Alba is an archaeal protein that binds DNA and RNA and helps package the chromosome. The stretch modelled here may be one domain of it.

Target sequence (Alba): MAEESQVMIGKKPVMNYVVACLTAFNSGAKRVVVKARGRSISRAVDVVELLRRAFLKDLNIEKIEIGTQEMSSPDRPKTNVSTIEISLTKKE

The binder is a nanobody, a single antibody domain that reads its target mainly through three loops, CDR1, CDR2 and CDR3. Its residues are numbered sequentially along the chain shown, not by an antibody scheme.

Starting binder sequence: QVQLQESGGGLVQAGGSLRLSCAASGNIDSNFLLGWYRQAPGKEREFVAGIFQGTPNYADSVKGRFTISRDNAKNTVYLQMNSLKPEDTAVYYCAAFDSDIEVFYWGQGTQVTVSS

The predicted pose of the binder on its target:
């Protein structure tokens, strides 16, 4: 397993992403980065807070980065989408 | 509605083993986590082990000593607790978490006491 693992938040139930984070840590990851864009940003916060509240009391939110991603395709206009990246470590 | 009934708690000496069972009934689907939490006197209830869509996860304090499993046919979740320590003394609660609505269902708890 990589020292850092990434979890991209989509439309699945919050628990799917919580388990992905738990599994990454249990597999040896030192850092898990929860990533989301647009409407999934609030779900990313929900994932992190559920993980901390109900599963990992020693969870440390190391960094929160917000930004913008430019998205385009050959036959569609450019769009800008807000992003978040939440970096997680265990306090121990 | 989900109903949970624990069994298997008791008194055991340090280094011993104990197996907890939880019979789950009601409308449980693949978006549920089934698992175990515990609460020692004066402490917050804490996650011990859970199984979600076949994937088990454990708290660091029990990893390697406890094993969670599920009997597909009986809708029953087990916690095999080996190499027990006095620090494992707590009331153990079976839990079901409906991830769609973010609701926990709890059993009544079973006491586990590990003596020196």
């Amino acid at each position: 397993m990589a020292e850092e693992s990434q979890v991209m938040i989509g439309k699945k139930p919050v628990m799917n992403y919580v388990v992905a984070c738990l599994t990454a840590f249990n597999s040896g990851a030192k850092r898990v980065v929860v990533k989301a864009r647009g409407r999934s940003i609030s779900r990313a916060v929900d994932v992190v807070e559920l993980l901390r509240r109900a599963f990992l009391k020693d969870l440390n939110i190391e960094k929160i980065e917000i930004g913008t991603q430019e998205m385009s395709s050959p036959d569609r206009p450019k769009t800008n989408v807000s992003t978040i990246e939440i970096s997680l470590t265990k306090k121990e | 509605q989900v109903q949970l009934q624990e069994s298997g708690g008791g008194l055991v000496q340090a280094g011993g083993s104990l197996r907890l069972s939880c019979a789950a009934s009601g409308n449980i689907d693949s978006n549920f986590l089934l698992g175990w939490y515990r609460q020692a006197p004066g402490k917050e209830r804490e996650f011990v082990a859970g199984i979600f869509q076949g994937t088990p996860n454990y708290a660091d304090s029990v990893k390697g000593r406890f094993t969670i499993s599920r009997d597909n046919a009986k809708n029953t979740v087990y916690l095999q607790m080996n190499s027990l320590k006095p620090e494992d003394t707590a009331v153990y609660y079976c839990a079901a978490f409906d991830s769609d609505i973010e609701v926990f269902y709890w059993g009544q708890g079973t006491q586990v006491t590990v003596s020196s």

The site on Alba is mostly helical. Met15, Val19, Leu22, Leu50, Ala54 and Phe55 give it a greasy character, with Asn16, Asn26 and Asp46 as polar neighbours. Pro13 and Lys57 sit in loops and Lys90 in a strand. In the starting model, aromatic and aliphatic side chains from all three binder loops cover the greasy part, while the binder's Asp60 forms a salt bridge with the target's Lys90 at the edge.

Structures and binding outcomes alike are computed from models of the two proteins together; nothing here is measured. Each mutant is built on the current lead, the best design so far, and compared with it.

## Mutant 1: Leu33→Phe

Position 33 is in CDR1. In the starting design, Leu33 rests against the target's Met15 and Phe55. The mutation swaps an aliphatic side chain for a larger aromatic one.

Should the binder carry Leu33→Phe, its affinity for the target is predicted to rise. The mutant becomes the current lead.

Phe33 keeps both partners, Met15 and Phe55. Nearby, the binder's Ser99 trades its packing on Met15 for a side-chain hydrogen bond to that residue's backbone. The likely reason for the gain is the larger nonpolar surface that Phe offers to two nonpolar neighbours.

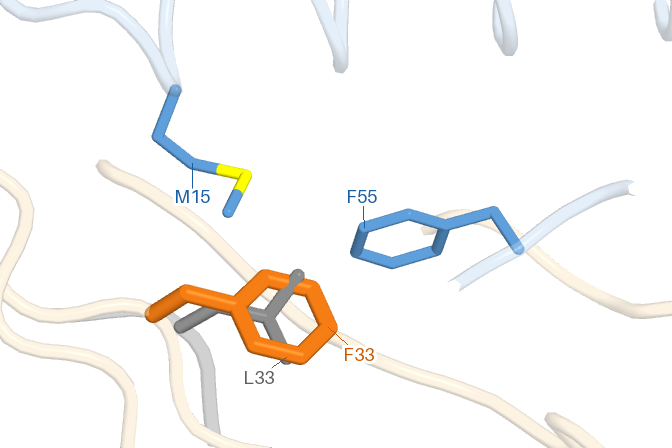
Close-up of Leu33→Phe with the target's Met15 and Phe55; the old side chain is gray, the new one orange and the target's residues blue. Throughout, dashed lines are the polar contacts of just the one model drawn; some don't hold up in repeat predictions, and the text doesn't count them.

## Mutant 2: Phe97→Gly

Phe97 sits in CDR3 and packs against the target's Met15 and Leu50. Glycine has no side chain beyond a hydrogen, so the mutation removes the whole ring.

With Phe97→Gly applied, binding to the target is presumably much reduced. The lead stays as it is.

Gly97 makes no lasting contact with the target. Ser99 shifts to touch Pro13 and pairs backbone to backbone with Met15, and Asp100 gains a side-chain hydrogen bond to the backbone of Val14. These new contacts do not appear to compensate for the nonpolar surface lost with the ring.

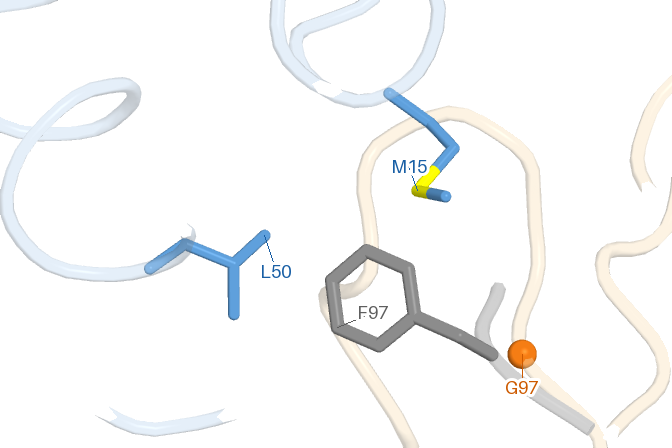
Close-up of Phe97→Gly with the target's Met15 and Leu50.

## Mutant 3: Phe33→Glu + Phe52→Arg

This mutant changes two loops at once. Phe33, in CDR1, covers the target's Met15 and Phe55; Phe52, in CDR2, lies on Met15, Asn16 and Val19. Both aromatic rings give way to charged side chains, one acidic and one basic.

After Phe33→Glu + Phe52→Arg, the binder is expected to hold on to the target far more loosely than the current lead does. Neither mutation is carried forward.

The model gives no trustworthy placement for the mutant on the site, so no new contacts can be read from it. A plausible reason is that charged groups are costly to bury against nonpolar residues such as Met15, Val19 and Phe55. The two mutations come together, so the loss cannot be divided between them.

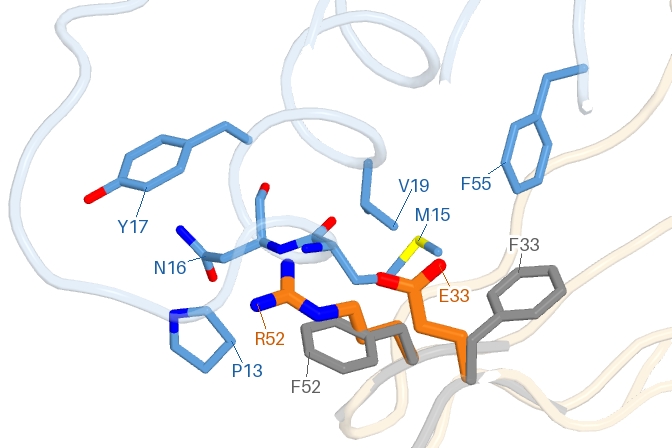
Close-up of Phe33→Glu and Phe52→Arg, with the mutant laid onto the earlier design's pose, and the target's Pro13, Met15, Asn16, Tyr17, Val19 and Phe55.

## Mutant 4: Tyr58→Leu

Tyr58 is at the end of CDR2, on the fringe of the interface, where it only grazes the target's Asn26. Leucine is smaller and lacks the hydroxyl group.

Versus the current lead, Tyr58→Leu is predicted to bind about equally well. The lead keeps its tyrosine.

Leu58 has no steady contact with the target. Since Tyr58 contributes so little contact to begin with, there is probably little for the mutation to lose.

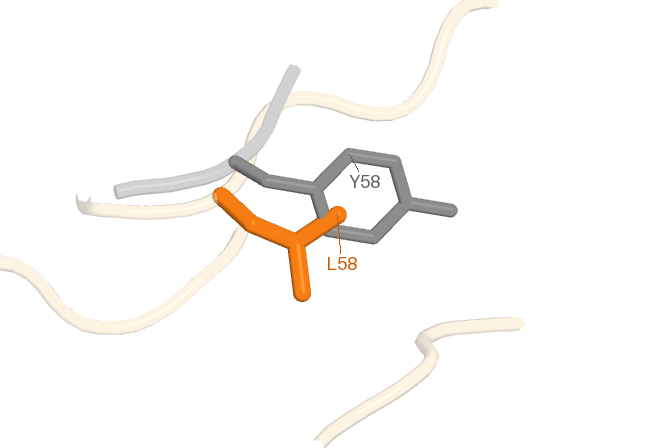
Close-up of Tyr58→Leu, where no target residue is close enough to be drawn.

## Mutant 5: Phe52→Thr

Here Phe52 changes alone. Its ring packs on the target's Met15, Asn16 and Val19, and threonine replaces it with a small side chain carrying a hydroxyl.

Phe52→Thr vs. the current lead (predicted binding): advantage to the current lead. The mutation is dropped.

Thr52 still reaches towards the same three residues but makes only marginal contact with them, while Ser99 picks up a contact with Pro13. The short side chain probably leaves too much of the surface around Met15 and Val19 uncovered.

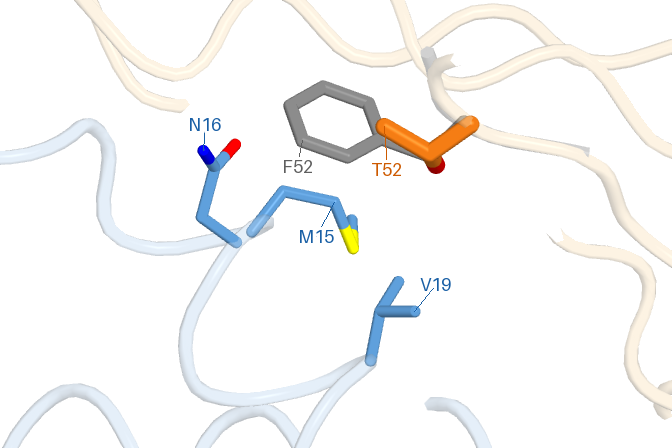
Close-up of Phe52→Thr with the target's Met15, Asn16 and Val19.

## Mutant 6: Asn57→Trp

Asn57, in CDR2, lies against the target's Leu22 and forms a hydrogen bond with Thr23. Tryptophan brings a much larger, mostly nonpolar side chain.

Should the binder carry Asn57→Trp, its affinity for the target is predicted to hold steady. The lead keeps Asn57.

Trp57 spreads over Val19, Leu22, Thr23 and Asn26, and Phe104 gains contact with Leu50. In return, the hydrogen bond to Thr23 goes, as does the packing of Thr55 on Val19. Wider coverage and lost contacts may roughly cancel.

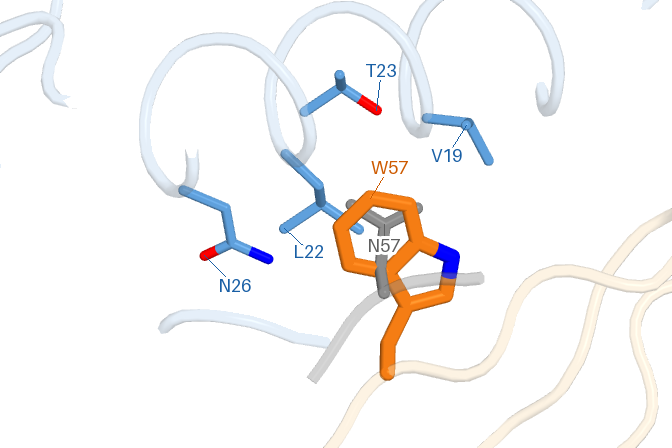
Close-up of Asn57→Trp with the target's Val19, Leu22, Thr23 and Asn26.

## Mutant 7: Ser99→Trp

Ser99 sits in CDR3, where its side chain forms a hydrogen bond to the backbone of the target's Met15. The mutation puts one of the smallest side chains aside for the largest.

With Ser99→Trp applied, binding to the target is presumably much reduced. The lead is unchanged.

Trp99 packs on Pro13, and the hydrogen bond to Met15 is gone. The likely problem is size: a bulky ring system may not fit where a small side chain sits close to the target.

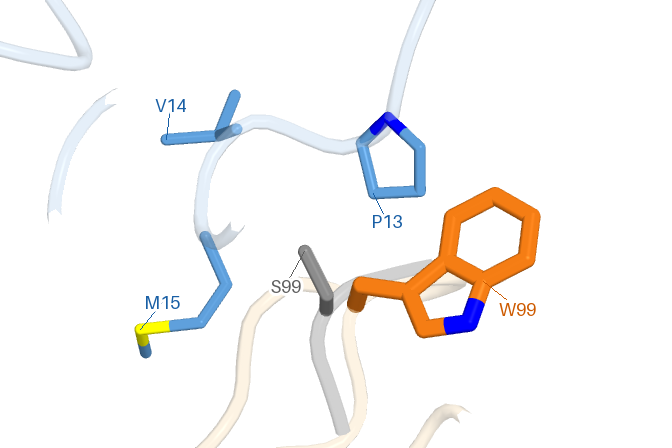
Close-up of Ser99→Trp with the target's Pro13, Val14 and Met15.

## Mutant 8: Asn57→Asp

Position 57 again, with Asn57 still touching Leu22 and hydrogen-bonded to Thr23. Aspartate is nearly the same size as asparagine but carries a negative charge.

After Asn57→Asp, the binder is expected to hold on to the target far more loosely than the current lead does. Asn57 stays.

No dependable pose emerges for this mutant, so its contacts remain unknown. Because the two side chains are so alike in size, the added charge, poorly suited to a neighbour like Leu22, is the likely culprit.

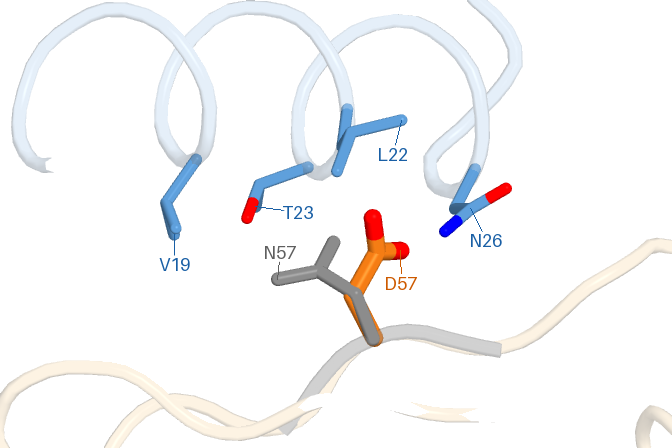
Close-up of Asn57→Asp, with the mutant laid onto the earlier design's pose, and the target's Val19, Leu22, Thr23 and Asn26.

## Mutant 9: Phe97→Tyr

Back in CDR3, Phe97 packs on the target's Met15 and Leu50. Tyrosine keeps the aromatic ring and adds a hydroxyl group.

Versus the current lead, Phe97→Tyr is predicted to bind better. It becomes the new lead.

Tyr97 packs on the same two residues, and no other contact changes. The contacts therefore show how the ring's role is preserved, but they do not explain the improvement.

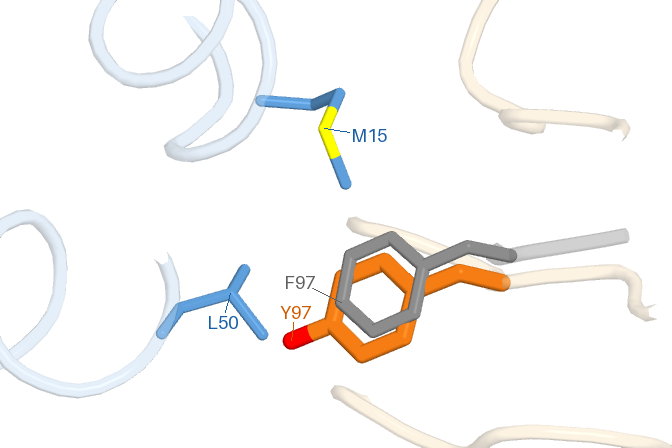
Close-up of Phe97→Tyr with the target's Met15 and Leu50.

## Mutant 10: Phe52→Tyr + Asn57→Leu

Both mutations fall in CDR2. Phe52 packs on the target's Met15, Asn16 and Val19, and Asn57 on Leu22. One change adds a hydroxyl to a ring; the other replaces a polar side chain with a nonpolar one.

Phe52→Tyr + Asn57→Leu vs. the current lead (predicted binding): advantage to the mutant. Both mutations are carried forward.

Tyr52 keeps all three partners and adds a hydrogen bond to Asn16, which replaces one from Gln53. Leu57 touches Val19 as well as Leu22. Ser99 also packs on Met15 and gains a hydrogen bond to the backbone of Val14. Leucine beside Val19 and Leu22 is a natural nonpolar match, but this mutant alone cannot say which mutation matters more.

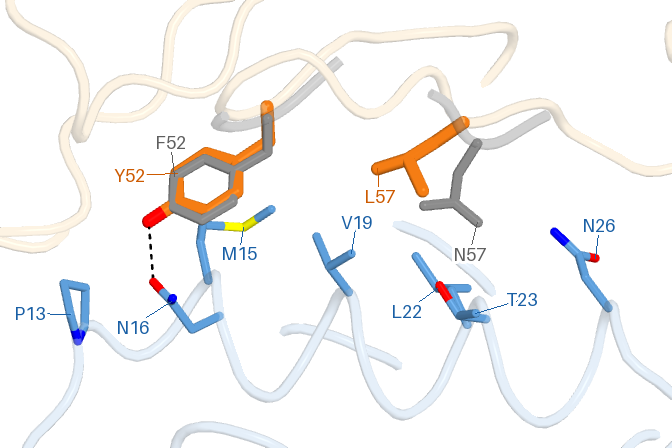
Close-up of Phe52→Tyr and Asn57→Leu with the target's Pro13, Met15, Asn16, Val19, Leu22, Thr23 and Asn26.

## Mutant 11: Gln53→Glu

Gln53, in CDR2, makes only slight contact with the target's Asn16. Glutamate has a similar shape but brings a negative charge.

Should the binder carry Gln53→Glu, its affinity for the target is predicted to stay about the same. The lead keeps Gln53.

Glu53 touches Asn16 just as lightly. Ser99 loses its packing on Met15 and its hydrogen bonds to the backbones of Val14 and Met15, yet the prediction barely moves. A charge is probably tolerated here because the side chain is hardly engaged with the target.

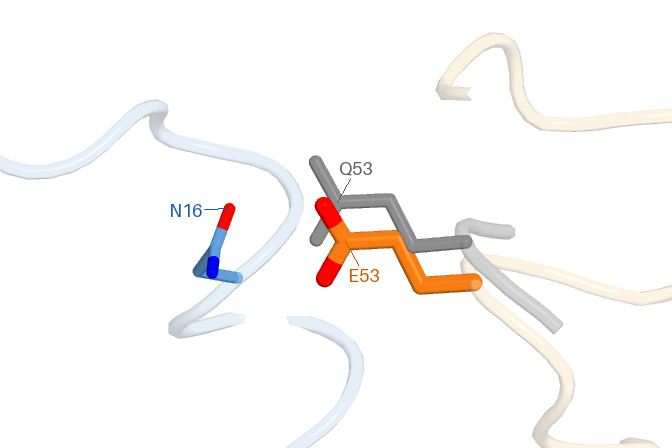
Close-up of Gln53→Glu with the target's Asn16.

## Mutant 12: Phe33→Ile + Leu57→Phe

Phe33 in CDR1 packs on the target's Met15 and Phe55; Leu57 in CDR2 packs on Val19 and Leu22. The mutant puts an aliphatic side chain at the first position and an aromatic one at the second.

With Phe33→Ile + Leu57→Phe applied, binding to the target is presumably much reduced. Neither mutation is kept.

Ile33 retains Met15 but loses Phe55, which Phe57 now touches along with Val19 and Leu22. Hydrogen bonds disappear too: Lys63 to Asn26, and Ser99 to the backbones of Val14 and Met15. All the side chains exchanged are nonpolar, so polarity is no explanation; a poorer fit in shape is possible, and the share of each mutation stays unresolved.

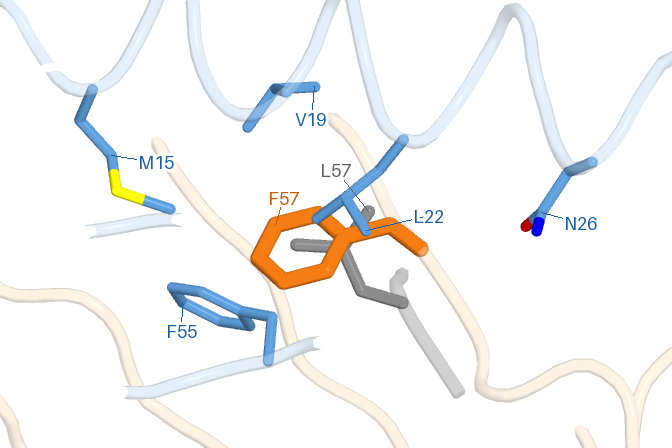
Close-up of Leu57→Phe, one of this mutant's two mutations, with the target's Met15, Val19, Leu22, Asn26 and Phe55.

## Mutant 13: Ser99→Ile

In the current lead, Ser99 packs on the target's Met15 and hydrogen-bonds to the backbones of Val14 and Met15. Isoleucine is larger, nonpolar and unable to make those side-chain hydrogen bonds.

After Ser99→Ile, the binder is expected to hold on to the target about as tightly as the current lead does. Ser99 remains in the lead.

Ile99 packs on Pro13 and Met15, and Glu102 no longer sits close to the like-charged Asp46. The new nonpolar contact may offset the lost hydrogen bonds.

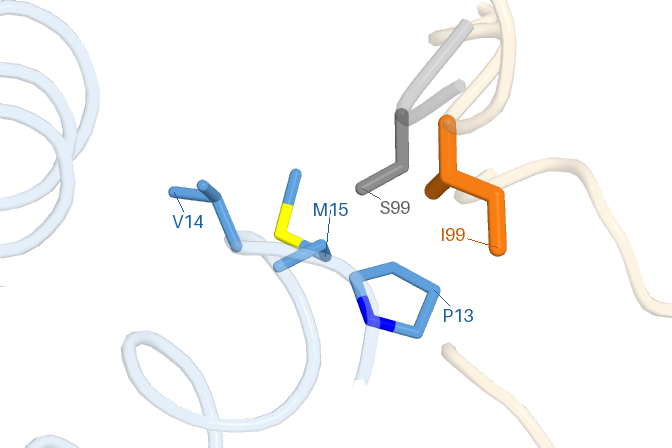
Close-up of Ser99→Ile with the target's Pro13, Val14 and Met15.

## Mutant 14: Tyr52→Phe

Tyr52 packs on the target's Met15, Asn16 and Val19 and forms a hydrogen bond with Asn16. The mutation takes away only the hydroxyl, leaving Leu57 in place.

Versus the current lead, Tyr52→Phe is predicted to bind about equally well. The lead keeps Tyr52.

Phe52 packs on the same three residues, and Gln53 takes up a hydrogen bond to Asn16. The ring seems to matter more than its hydroxyl. This also suggests that Leu57 brings most of the gain seen when both CDR2 mutations arrived together.

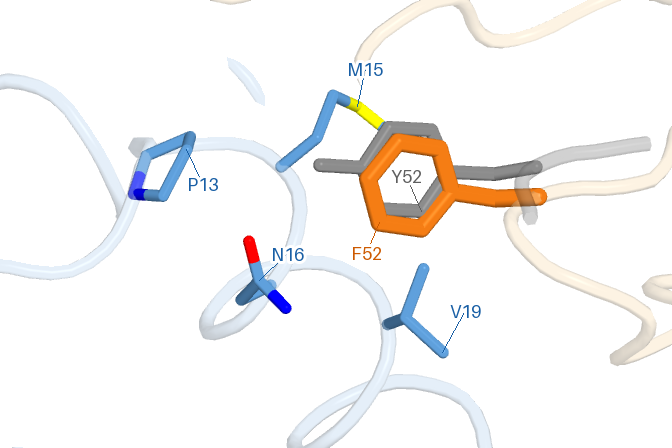
Close-up of Tyr52→Phe with the target's Pro13, Met15, Asn16 and Val19.

## Mutant 15: Glu102→Gln

Glu102, in CDR3, sits near the target's Asp46, and both carry a negative charge. Glutamine is similar in size but neutral.

Glu102→Gln vs. the current lead (predicted binding): advantage to the mutant. It takes over as the lead.

Gln102 packs on Val14 and Asp46 and forms a hydrogen bond with Asp46, while Tyr97 gains contact with Val14. Removing the repulsion between like charges is the probable reason.

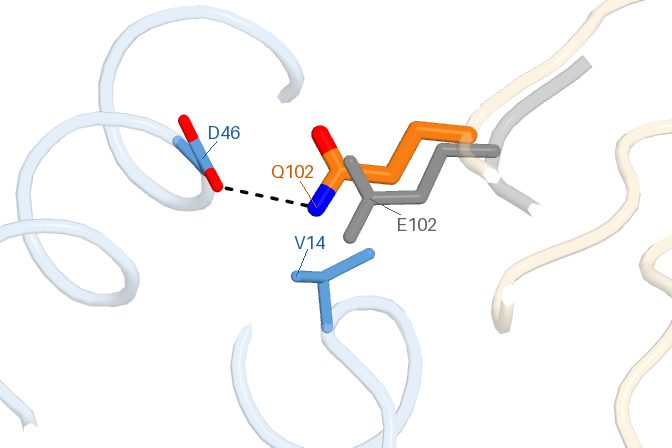
Close-up of Glu102→Gln with the target's Val14 and Asp46.

## Mutant 16: Tyr97→Asn

Tyr97 in CDR3 now packs on the target's Val14, Met15 and Leu50. Asparagine is smaller, polar and not aromatic.

Should the binder carry Tyr97→Asn, its affinity for the target is predicted to fall. The lead stays unchanged.

Asn97 makes only faint contact with Met15 and Leu50. Asn31 loses Pro13, Ser99 loses its packing on Met15, and Gln102 loses its hydrogen bond to Asp46. A small polar side chain is probably a poor substitute for a ring among these nonpolar neighbours.

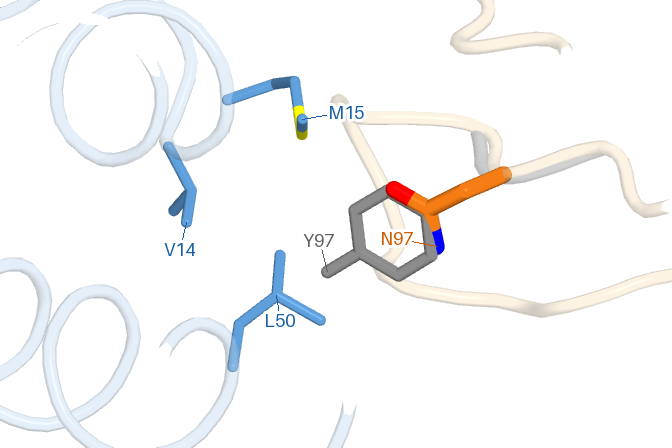
Close-up of Tyr97→Asn with the target's Val14, Met15 and Leu50.

## The final lead

The best design overall is the lead from mutant 15, which carries Leu33→Phe, Phe52→Tyr, Asn57→Leu, Phe97→Tyr and Glu102→Gln. It is predicted to bind far better than the starting design, and its modelled interface is confident.

Final binder sequence: QVQLQESGGGLVQAGGSLRLSCAASGNIDSNFFLGWYRQAPGKEREFVAGIYQGTPLYADSVKGRFTISRDNAKNTVYLQMNSLKPEDTAVYYCAAYDSDIQVFYWGQGTQVTVSS

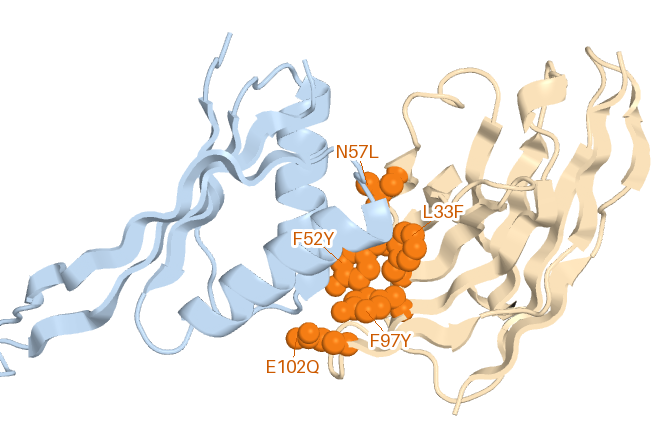
The whole final complex, with the target pale blue, the binder pale orange and the side chains that differ from the start shown as orange spheres.

## What this site wants from a binder

The predictions favor a nonpolar, largely aromatic surface against Alba's helices. Position 97 needs a ring over Met15 and Leu50: tyrosine does best, phenylalanine serves, and glycine and asparagine both cost affinity. Position 52 also wants a ring, over Met15, Asn16 and Val19. Tyrosine and phenylalanine look interchangeable there, and threonine is too small. At position 33, phenylalanine is favored over leucine against Met15 and Phe55; isoleucine and glutamate appear only in poor double mutants, so their own effects remain uncertain.

Position 57 faces Val19 and Leu22. Leucine looks best, asparagine and tryptophan are acceptable, and aspartate should be avoided; phenylalanine is untested on its own. Position 99 takes serine or isoleucine but not tryptophan, which points to a limit on size rather than a need for hydrogen bonds. At position 102, a neutral glutamine suits the neighbourhood of Asp46 better than a glutamate.

Positions 53 and 58 touch the target lightly, and the single changes tried there matter little. Asp60, paired with Lys90, was never varied, so its salt bridge is a sensible feature to keep rather than a tested one. Above all, the predictions advise against placing an acid near Asp46 or against the greasy helix surface, and against trimming the rings that cover it.